# Design review: a helical minibinder against a MscS C-terminal domain-containing protein

The target is a mechanosensitive ion channel MscS C-terminal domain-containing protein from the Bacteroidota/Chlorobiota group.

Target sequence: MLPEQRIRVELEIGVAYGIDLERATALLMEIIQKSDRVVPEPTPEVNVASLGDNAVVLQVLVWIDAPRGKRAVRDVIYRRALTRFAKADIEIPFPQRVVQMTDGTQSREE

Starting binder, a minibinder: MDLSIEELRRIQRRIRRLRRKFEGKARNNLNIIDKSFEKIIRLKEAGEDPARILRLQKKLFDFMKQVYNMYLKDYFEQ

In silico complex, binder last:
């Protein structure tokens, strides 16, 4: 008899290499703990999911009581993470290849 | 600096041995490190741009340092 009310919500957040991952993880847990819509059990998780070319990919796993609201919860957590990471000087990287190609384009546009 | 495929494989084997001693997040992060070594090795075998490979290698070693500090140092400093 699983509680069908407990729906898993996943989101990914990329952070720059070289930033303090322990601090980034702690800030995300604070955001989660202050989110009224996130249930305390199952326990939320913040994990490294992968190492991308331009980012360390963090995965946030939380649970909510209602099947509707997954996108809203994702959006709120992500928006708060952007704000908190900016204040903490935790960079969310731009794609490095796009920046390199834009630099070349700038040279040609001159 | 630029490690050979054999040197990368040697480190990867040591990571795999170390992984067996841990559970939970520490083990998961050691799995990610292992996969990243495999990716770099395959890129070197495919002849990928050495400058790109060096950048990825430096990023991997930075991540390894953070994994050590977050999960492993108590094991080694007991």
């Amino acid at each position: 008899m699983l509680p069908e009310q407990r729906i898993r919500v996943e989101l990914e957040i990329g952070v720059a290499y070289g930033i303090d991952l322990e601090r980034a993880t702690a800030l995300l847990m604070e955001i989660i703990q202050k989110s009224d819509r996130v249930v305390p059990e199952p326990t939320p998780e913040v994990n490294v999911a992968s190492l991308g070319d331009n980012a360390v990919v963090l995965q946030v796993l939380v649970w909510i009581d209602a099947p509707r609201g997954k996108r809203a919860v994702r959006d709120v957590i992500y928006r708060r993470a952007l704000t908190r990471f900016a204040k903490a000087d935790i960079e969310i990287p731009f794609p490095q290849r796009v920046v390199q190609m834009t630099d070349g384009t700038q040279s040609r546009e001159e | 600096m630029d490690l050979s495929i054999e040197e990368l494989r040697r480190i990867q084997r040591r990571i795999r041995r170390l992984r067996r001693k841990f559970e939970g997040k520490a083990r998961n992060n050691l799995n990610i490190i292992d996969k990243s070594f495999e990716k770099i090795i395959r890129l070197k075998e495919a002849g990928e741009d050495p400058a790109r490979i060096l950048r990825l290698q430096k990023k991997l070693f930075d991540f390894m340092k953070q994994v050590y500090n977050m999960y492993l140092k108590d094991y080694f400093e007991q």

Every structure and every ranking below was computed; none was measured at the bench.

## Helix 3 along L21, E22 and D53

The first candidate carried two substitutions on binder helix 3, L60I and M70V. In the starting design, the first incumbent, L60 only grazed target L51, while M70 packed against target L21 and E22. The candidate ranked worse in the predictions, and the incumbent stayed. No reliable placement was modelled for either new side chain, so the contacts cannot explain the result. One possible reason is that valine, shorter than methionine, covered less of L21 and E22, but the pair was not separated.

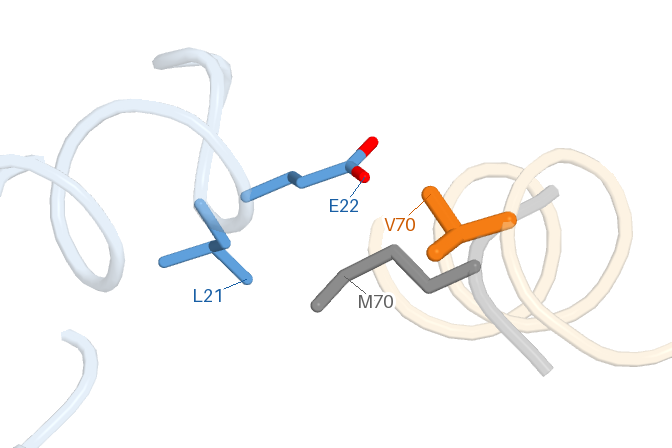
Close-up of M70V, with the old side chain gray, the new one orange and target residues L21 and E22 blue. Only one of the repeated predictions is pictured each time, with dashes for its possible hydrogen bonds; the discussion ignores those that don't recur across predictions.

The next candidate combined L56Y and F63H, also on helix 3. L56 had packed against target D53, and F63 had sat on a nonpolar patch made by target L21, V48 and L51. The predicted effect was strongly negative, and the incumbent was kept. Neither new side chain was placed with confidence. Histidine is more polar than phenylalanine and probably suited that greasy patch less well, though L56Y may have contributed.

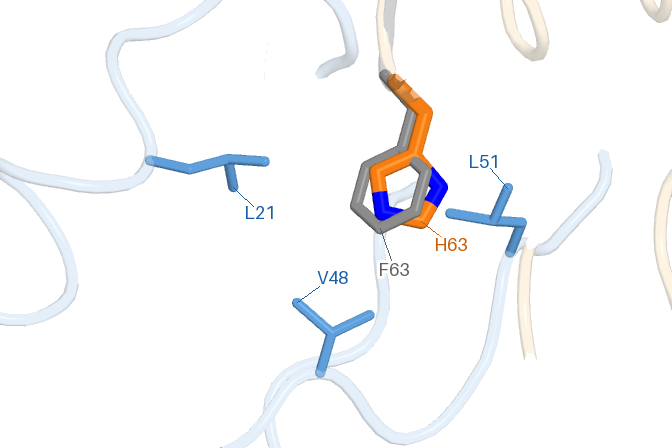
Close-up of F63H, the variant laid onto the earlier design's pose, with target residues L21, V48 and L51.

L56Q and K59G came together in the following candidate. L56 packed on target D53; K59 packed on target Y17 and formed an H-bond to the backbone of D53. This candidate scored far above the incumbent in the predictions and replaced it. Q56 now formed an H-bond to D53, G59 made only slight contact with Y17, and binder K25, on helix 2, added an H-bond to target N47. Glutamine's polarity plausibly suited the aspartate, but the lysine's contacts were given up, so the contact changes do not fully account for so large a gain. Nor did this test show which substitution mattered more.

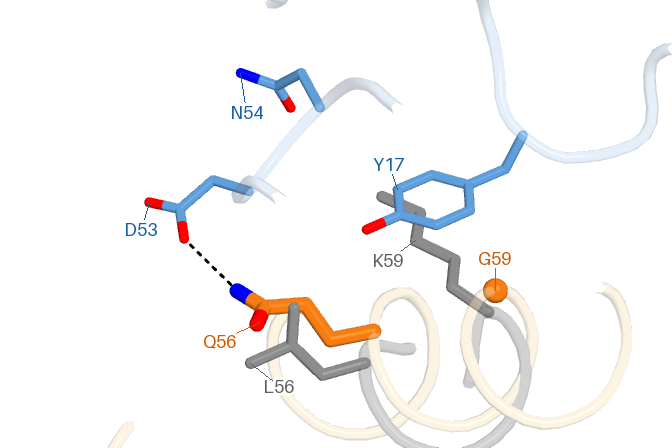
Close-up of K59G and L56Q, with target residues Y17, D53 and N54.

## The charged contacts at D53 and the neighbouring strand

Three substitutions followed on the new incumbent: K39Y on helix 2, with G59N and D62R on helix 3. K39 held a salt bridge with target D53, G59 lay lightly against Y17, and D62 formed an H-bond to the backbone of target G18. The modelled interaction became far weaker, and the substitutions were dropped. No dependable pose showed where the new side chains went. Tyrosine lacks the positive charge that paired with D53, which may have hurt, but D62R also reversed a charge, and the test could not divide the blame.

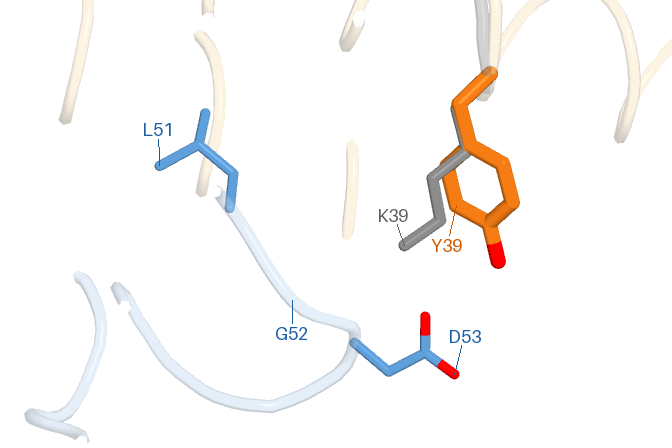
Close-up of K39Y, the variant laid onto the earlier design's pose, with target residues L51, G52 and D53.

Another candidate paired K39N with F63W. The first replaced the lysine bridged to target D53; the second enlarged the phenylalanine packed on L21, V48 and L51. It ranked far worse than the incumbent in the predictions and was set aside. Again the new contacts could not be read with confidence. Asparagine is neutral, so the loss of charge opposite D53 is a reasonable suspect; the bulk of tryptophan is another.

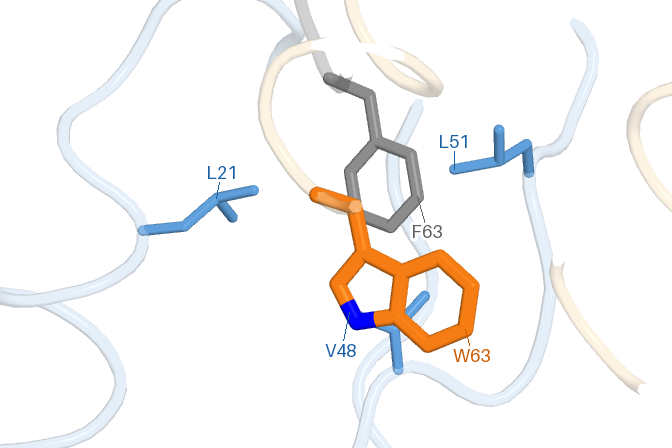
Close-up of F63W, with target residues L21, V48 and L51.

N29L and S36A on helix 2 were then joined by Q56L on helix 3. N29 had brushed target V48, S36 had brushed target L51, and Q56 had formed its H-bond to D53. The predicted ranking was essentially level, so the incumbent was retained. L29 packed on V48, A36 still only skimmed L51, and L56 packed on D53. Elsewhere, binder F63 gained packing on target V56, while K25 lost its H-bond to N47. These gains and losses may have offset one another. At the least, the H-bond from Q56 did not appear indispensable in this combination.

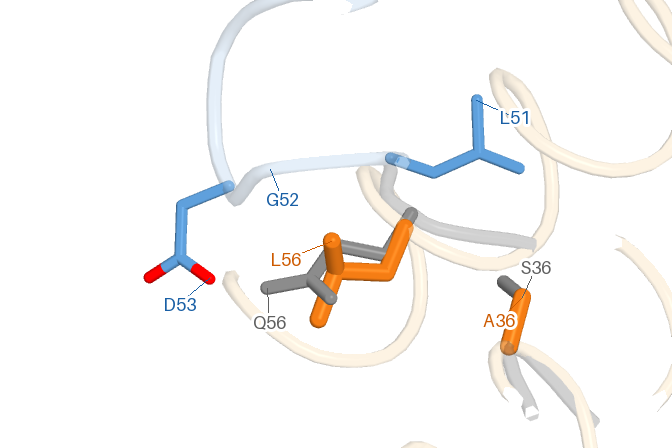
Close-up of Q56L and S36A, with target residues L51, G52 and D53.

R52K and Q56Y, both on helix 3, were tried next. R52 formed a salt bridge with target D53, and Q56 formed an H-bond to the same residue. In the predictions the candidate neither gained nor lost appreciably, and the incumbent remained. K52 kept its positive charge but had no stable contact with the target, while Y56 packed on L51 and formed an H-bond to that residue's backbone. The new tyrosine contacts may have compensated for what was lost at D53, where K39 could still supply a positive charge.

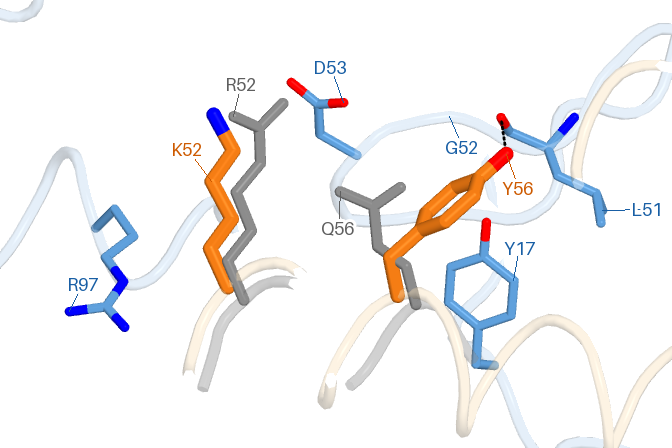
Close-up of Q56Y and R52K, with target residues Y17, L51, G52, D53 and R97.

## The nonpolar strand and the loop beside it

The next candidate changed I32 on helix 2 to serine and D62 on helix 3 to phenylalanine. I32 packed along target V48, A49, S50 and L51, and D62 formed an H-bond to the backbone of G18. The predicted effect was sharply negative, and both substitutions were discarded. Neither replacement had a trustworthy modelled position. Serine is small and polar, so I32S probably surrendered nonpolar cover over the strand; D62F removed a charged side chain at the same time and may share the responsibility.

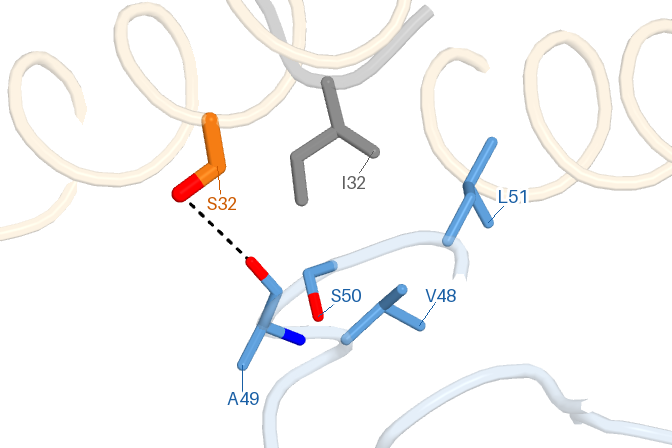
Close-up of I32S, with target residues V48, A49, S50 and L51.

S36G, Q56L and Q66F made up the following candidate. S36 touched target L51 only lightly, and Q56 formed an H-bond to D53. Q66, on helix 3, formed H-bonds to the backbone of target I19 and L21 and packed on L21. The candidate scored far below the incumbent in the predictions, which therefore stood. The model gave no secure view of the new contacts. Q56L had already appeared in a candidate that held level, which shifts suspicion towards the other two; phenylalanine cannot replace glutamine's side-chain H-bonds, but S36G was not ruled out.

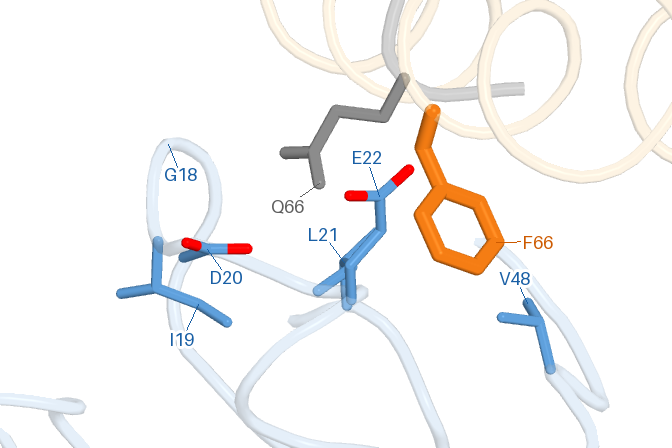
Close-up of Q66F, with target residues G18, I19, D20, L21, E22 and V48.

K25R and L60E were then combined. On helix 2, K25 formed H-bonds to the backbone of target V46 and to N47; on helix 3, L60 lay close to L51 with little contact. The modelled interaction was much weaker, and the incumbent was unchanged. R25 kept the V46 backbone H-bond and packed on target T25, but lost N47. E60 packed on L51, and binder N28 gained an H-bond to the backbone of V48. Yet I32 no longer packed on S50, and both K39 and R52 lost their salt bridges with D53. A charged glutamate is a poor match for nonpolar L51, which may have contributed to the decline.

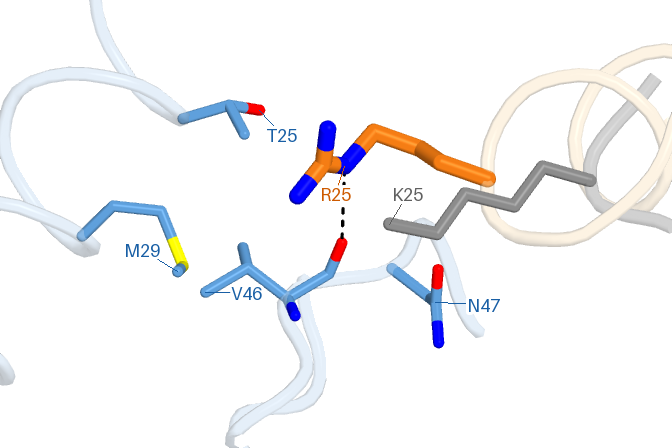
Close-up of K25R, with target residues T25, M29, V46 and N47.

The next pair, A51E and R52K, sat side by side on helix 3. A51 had no steady target contact, whereas R52 was bridged to D53. The predicted ranking barely moved, and the incumbent was kept. Neither E51 nor K52 settled into stable contact with the target. With K39 still available to pair with D53, the second salt bridge may have been partly redundant, although a compensating effect from A51E could not be excluded.

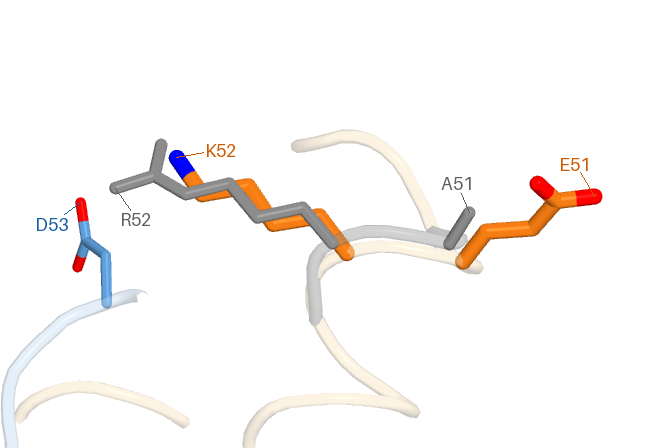
Close-up of R52K and A51E, with target residue D53.

## Helix 2 at V46 and N47

K25H and K39S placed two substitutions on helix 2. K25 reached the V46 backbone and N47 through H-bonds, and K39 formed the salt bridge with D53. The candidate ranked far below the incumbent in the predictions and was not carried forward. H25 had only marginal contact with N47, and S39 had no steady target contact, though binder S36 now packed on L51. Both lysine anchors had been lost, and neutral serine could not replace the charge pairing at D53.

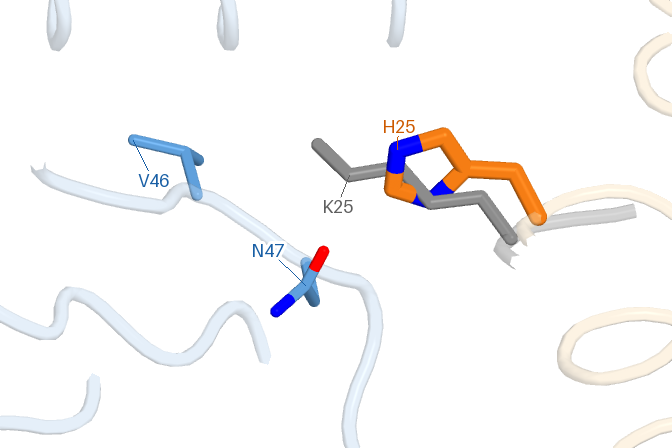
Close-up of K25H, with target residues V46 and N47.

N29V and K39F on helix 2 were tested with Q66V on helix 3. N29 just reached V48, K39 was bridged to D53, and Q66 combined H-bonds to the backbone of I19 and L21 with packing on L21. The predicted effect was strongly negative, leaving the incumbent in place. No clear new contacts emerged. Phenylalanine and valine are both nonpolar, so this candidate probably lost polar interactions at two places, but their separate costs remained unknown.

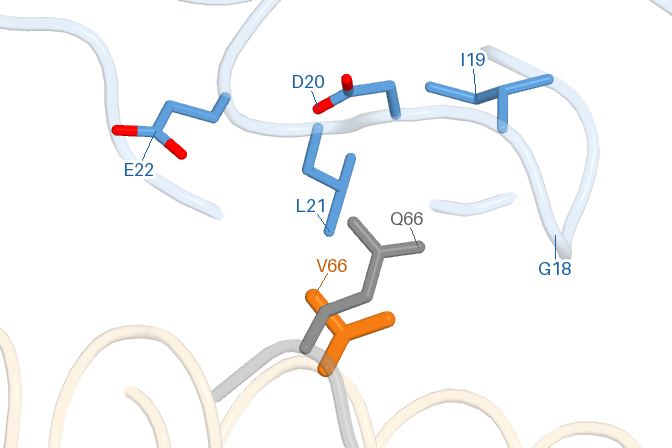
Close-up of Q66V, with target residues G18, I19, D20, L21 and E22.

R14E on helix 1, E48D in a loop and Q56L on helix 3 came next. Neither R14 nor E48 had steady contact with the target; Q56 formed its H-bond to D53. This candidate ranked better in the predictions and became the incumbent. E14 and D48 also stayed out of steady contact, while L56 packed on D53. The target contacts offer no clear explanation for the improvement. Effects within the binder are possible, but the three substitutions were not isolated.

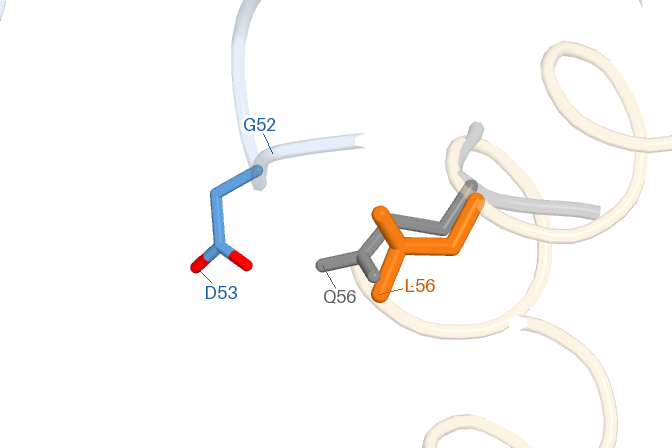
Close-up of Q56L, with target residues G52 and D53.

From this new incumbent, K25A and S36N on helix 2 were joined by G59K on helix 3. K25 supplied the H-bonds at V46 and N47, S36 grazed L51, and G59 grazed Y17. The modelled interaction deteriorated greatly, so none of the three was retained. The replacements had no confident arrangement at the interface. Alanine cannot make the side-chain H-bonds of K25, a likely weakness, but restoring lysine at position 59 may also have mattered.

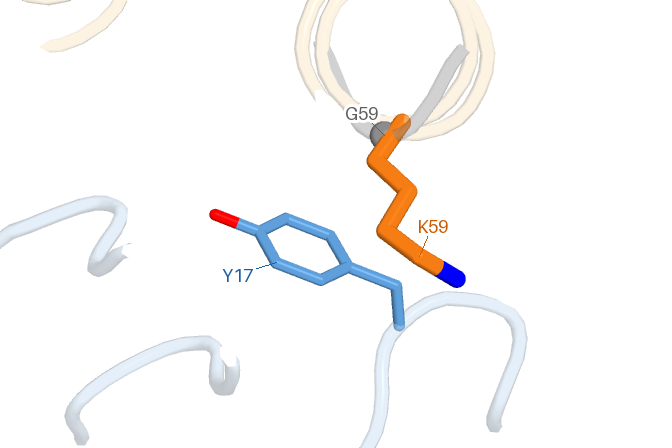
Close-up of G59K, the variant laid onto the earlier design's pose, with target residue Y17.

## From the D53 loop to the helix ends

K25Q was paired with L56W. The lysine had its two H-bonds at V46 and N47, and L56 packed on D53. In the predictions, the candidate scored far below the incumbent, which was kept. Q25 retained the H-bond to N47 but not the one to the V46 backbone. W56 packed on L51, G52 and D53 and added an H-bond to D53, yet K39 lost its salt bridge there. The bulky tryptophan may have disturbed that charge pairing; its additional contacts did not bring a better predicted result.

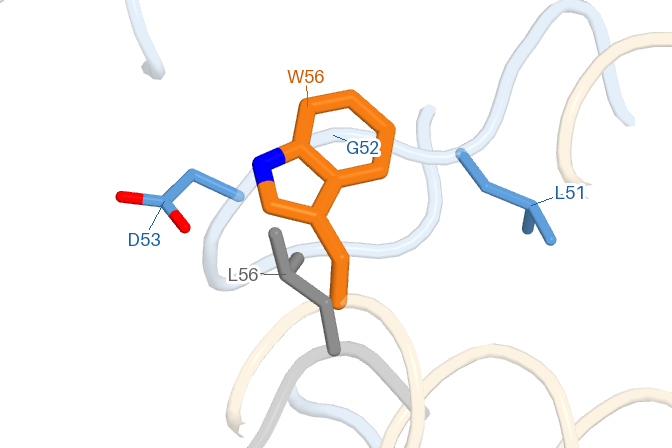
Close-up of L56W, with target residues L51, G52 and D53.

Another candidate brought together K25S on helix 2 and G59Q and D62H on helix 3. These replaced the lysine at V46 and N47, the glycine beside Y17, and the aspartate H-bonded to the G18 backbone. Its predicted rank fell far behind, and the incumbent survived. No interpretable pose was available for the new side chains. Serine is much shorter than lysine and may not have reached the same partners, though the other two changes were equally open to suspicion.

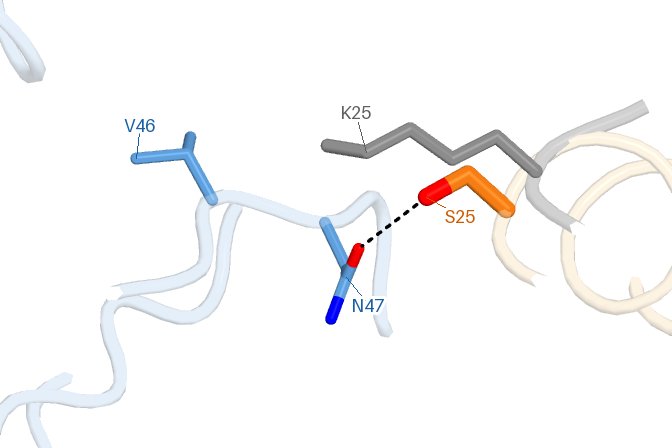
Close-up of K25S, with target residues V46 and N47.

L56H, Q66K and M70R altered three positions along helix 3. L56 packed on D53, Q66 held the backbone of I19 and L21 while packing on L21, and M70 now packed on E22 alone. The predicted effect was severely negative, and the incumbent remained. The model did not resolve the replacement contacts. Lysine and glutamine differ in charge and H-bonding ability, so Q66K may have disrupted the loop contacts, but the three effects could not be untangled.

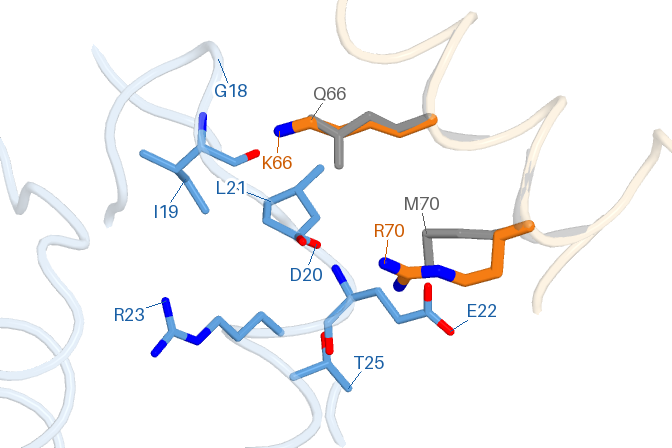
Close-up of Q66K and M70R, the variant laid onto the earlier design's pose, with target residues G18, I19, D20, L21, E22, R23 and T25.

K25S returned in a candidate with M70H. K25 had the V46 and N47 H-bonds, and M70 packed on E22. The modelled interaction was far weaker than the incumbent's, and neither substitution was adopted. S25 made no steady contact, whereas H70 still packed on E22; I32 also lost its packing on V48. Since contact at E22 persisted, the loss of the longer, charged lysine is the more visible deficit, though not a proven cause.

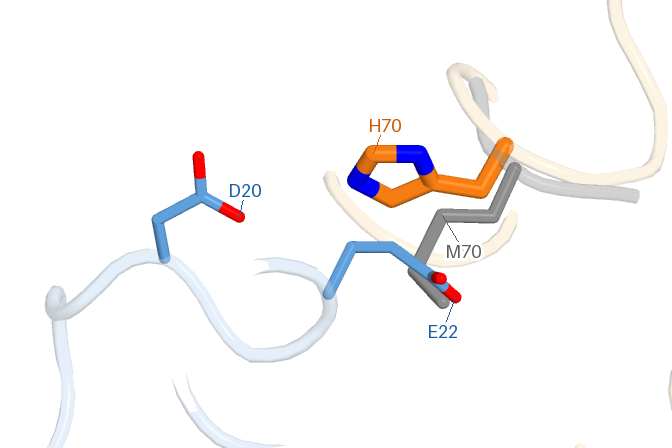
Close-up of M70H, with target residues D20 and E22.

## The resulting interface

The overall best was the incumbent that had entered with R14E, E48D and Q56L, on top of the earlier K59G. It ranked far better than the starting design in the predictions, and its modelled interface was confident.

Final binder: MDLSIEELRRIQREIRRLRRKFEGKARNNLNIIDKSFEKIIRLKEAGDDPARILRLQKGLFDFMKQVYNMYLKDYFEQ

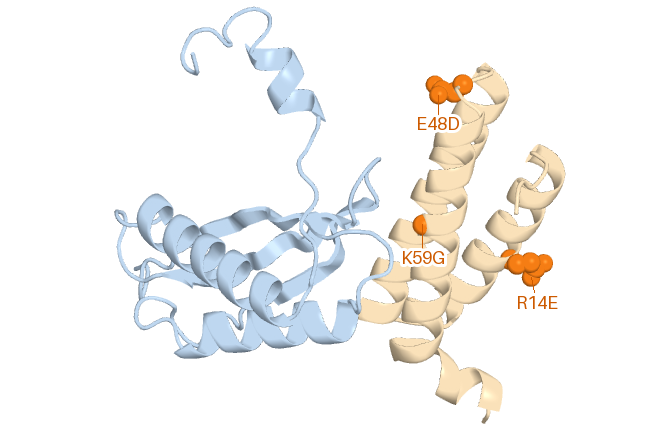
The whole final complex, with the target pale blue, the binder pale orange and the side chains that differ from the start shown as orange spheres.

## What this target wants from a binder

The predictions favored a nonpolar centre framed by polar and charged contacts. Binder I32 and F63 covered target V48 and L51, with F63 also reaching L21. Isoleucine and phenylalanine are the safest choices there: I32S, F63H and F63W all appeared in far weaker candidates, albeit with companions.

Around that centre, K25 is worth keeping for V46 and N47, and K39 for D53. Every replacement tried at either position accompanied a large predicted loss, even when K25R or K25Q preserved one H-bond. D62 and Q66 likewise merit preservation for the G18 backbone and the I19–L21 stretch. None of their replacements did well, but none was tested alone.

Position 56 was more adaptable: leucine and glutamine both appeared in strong designs, and tyrosine held level in one combination. Tryptophan and histidine appeared only in far weaker ones. R52K was tolerated twice despite losing steady contact, so that salt bridge looks less critical than K39's.

Glycine at position 59 is favored near Y17; asparagine, glutamine and lysine there all accompanied large losses. Keeping L60 and M70 is also prudent, though their individual effects remain uncertain. Above all, the predictions caution against trading the central nonpolar cover or the lysine anchors for extra contacts elsewhere.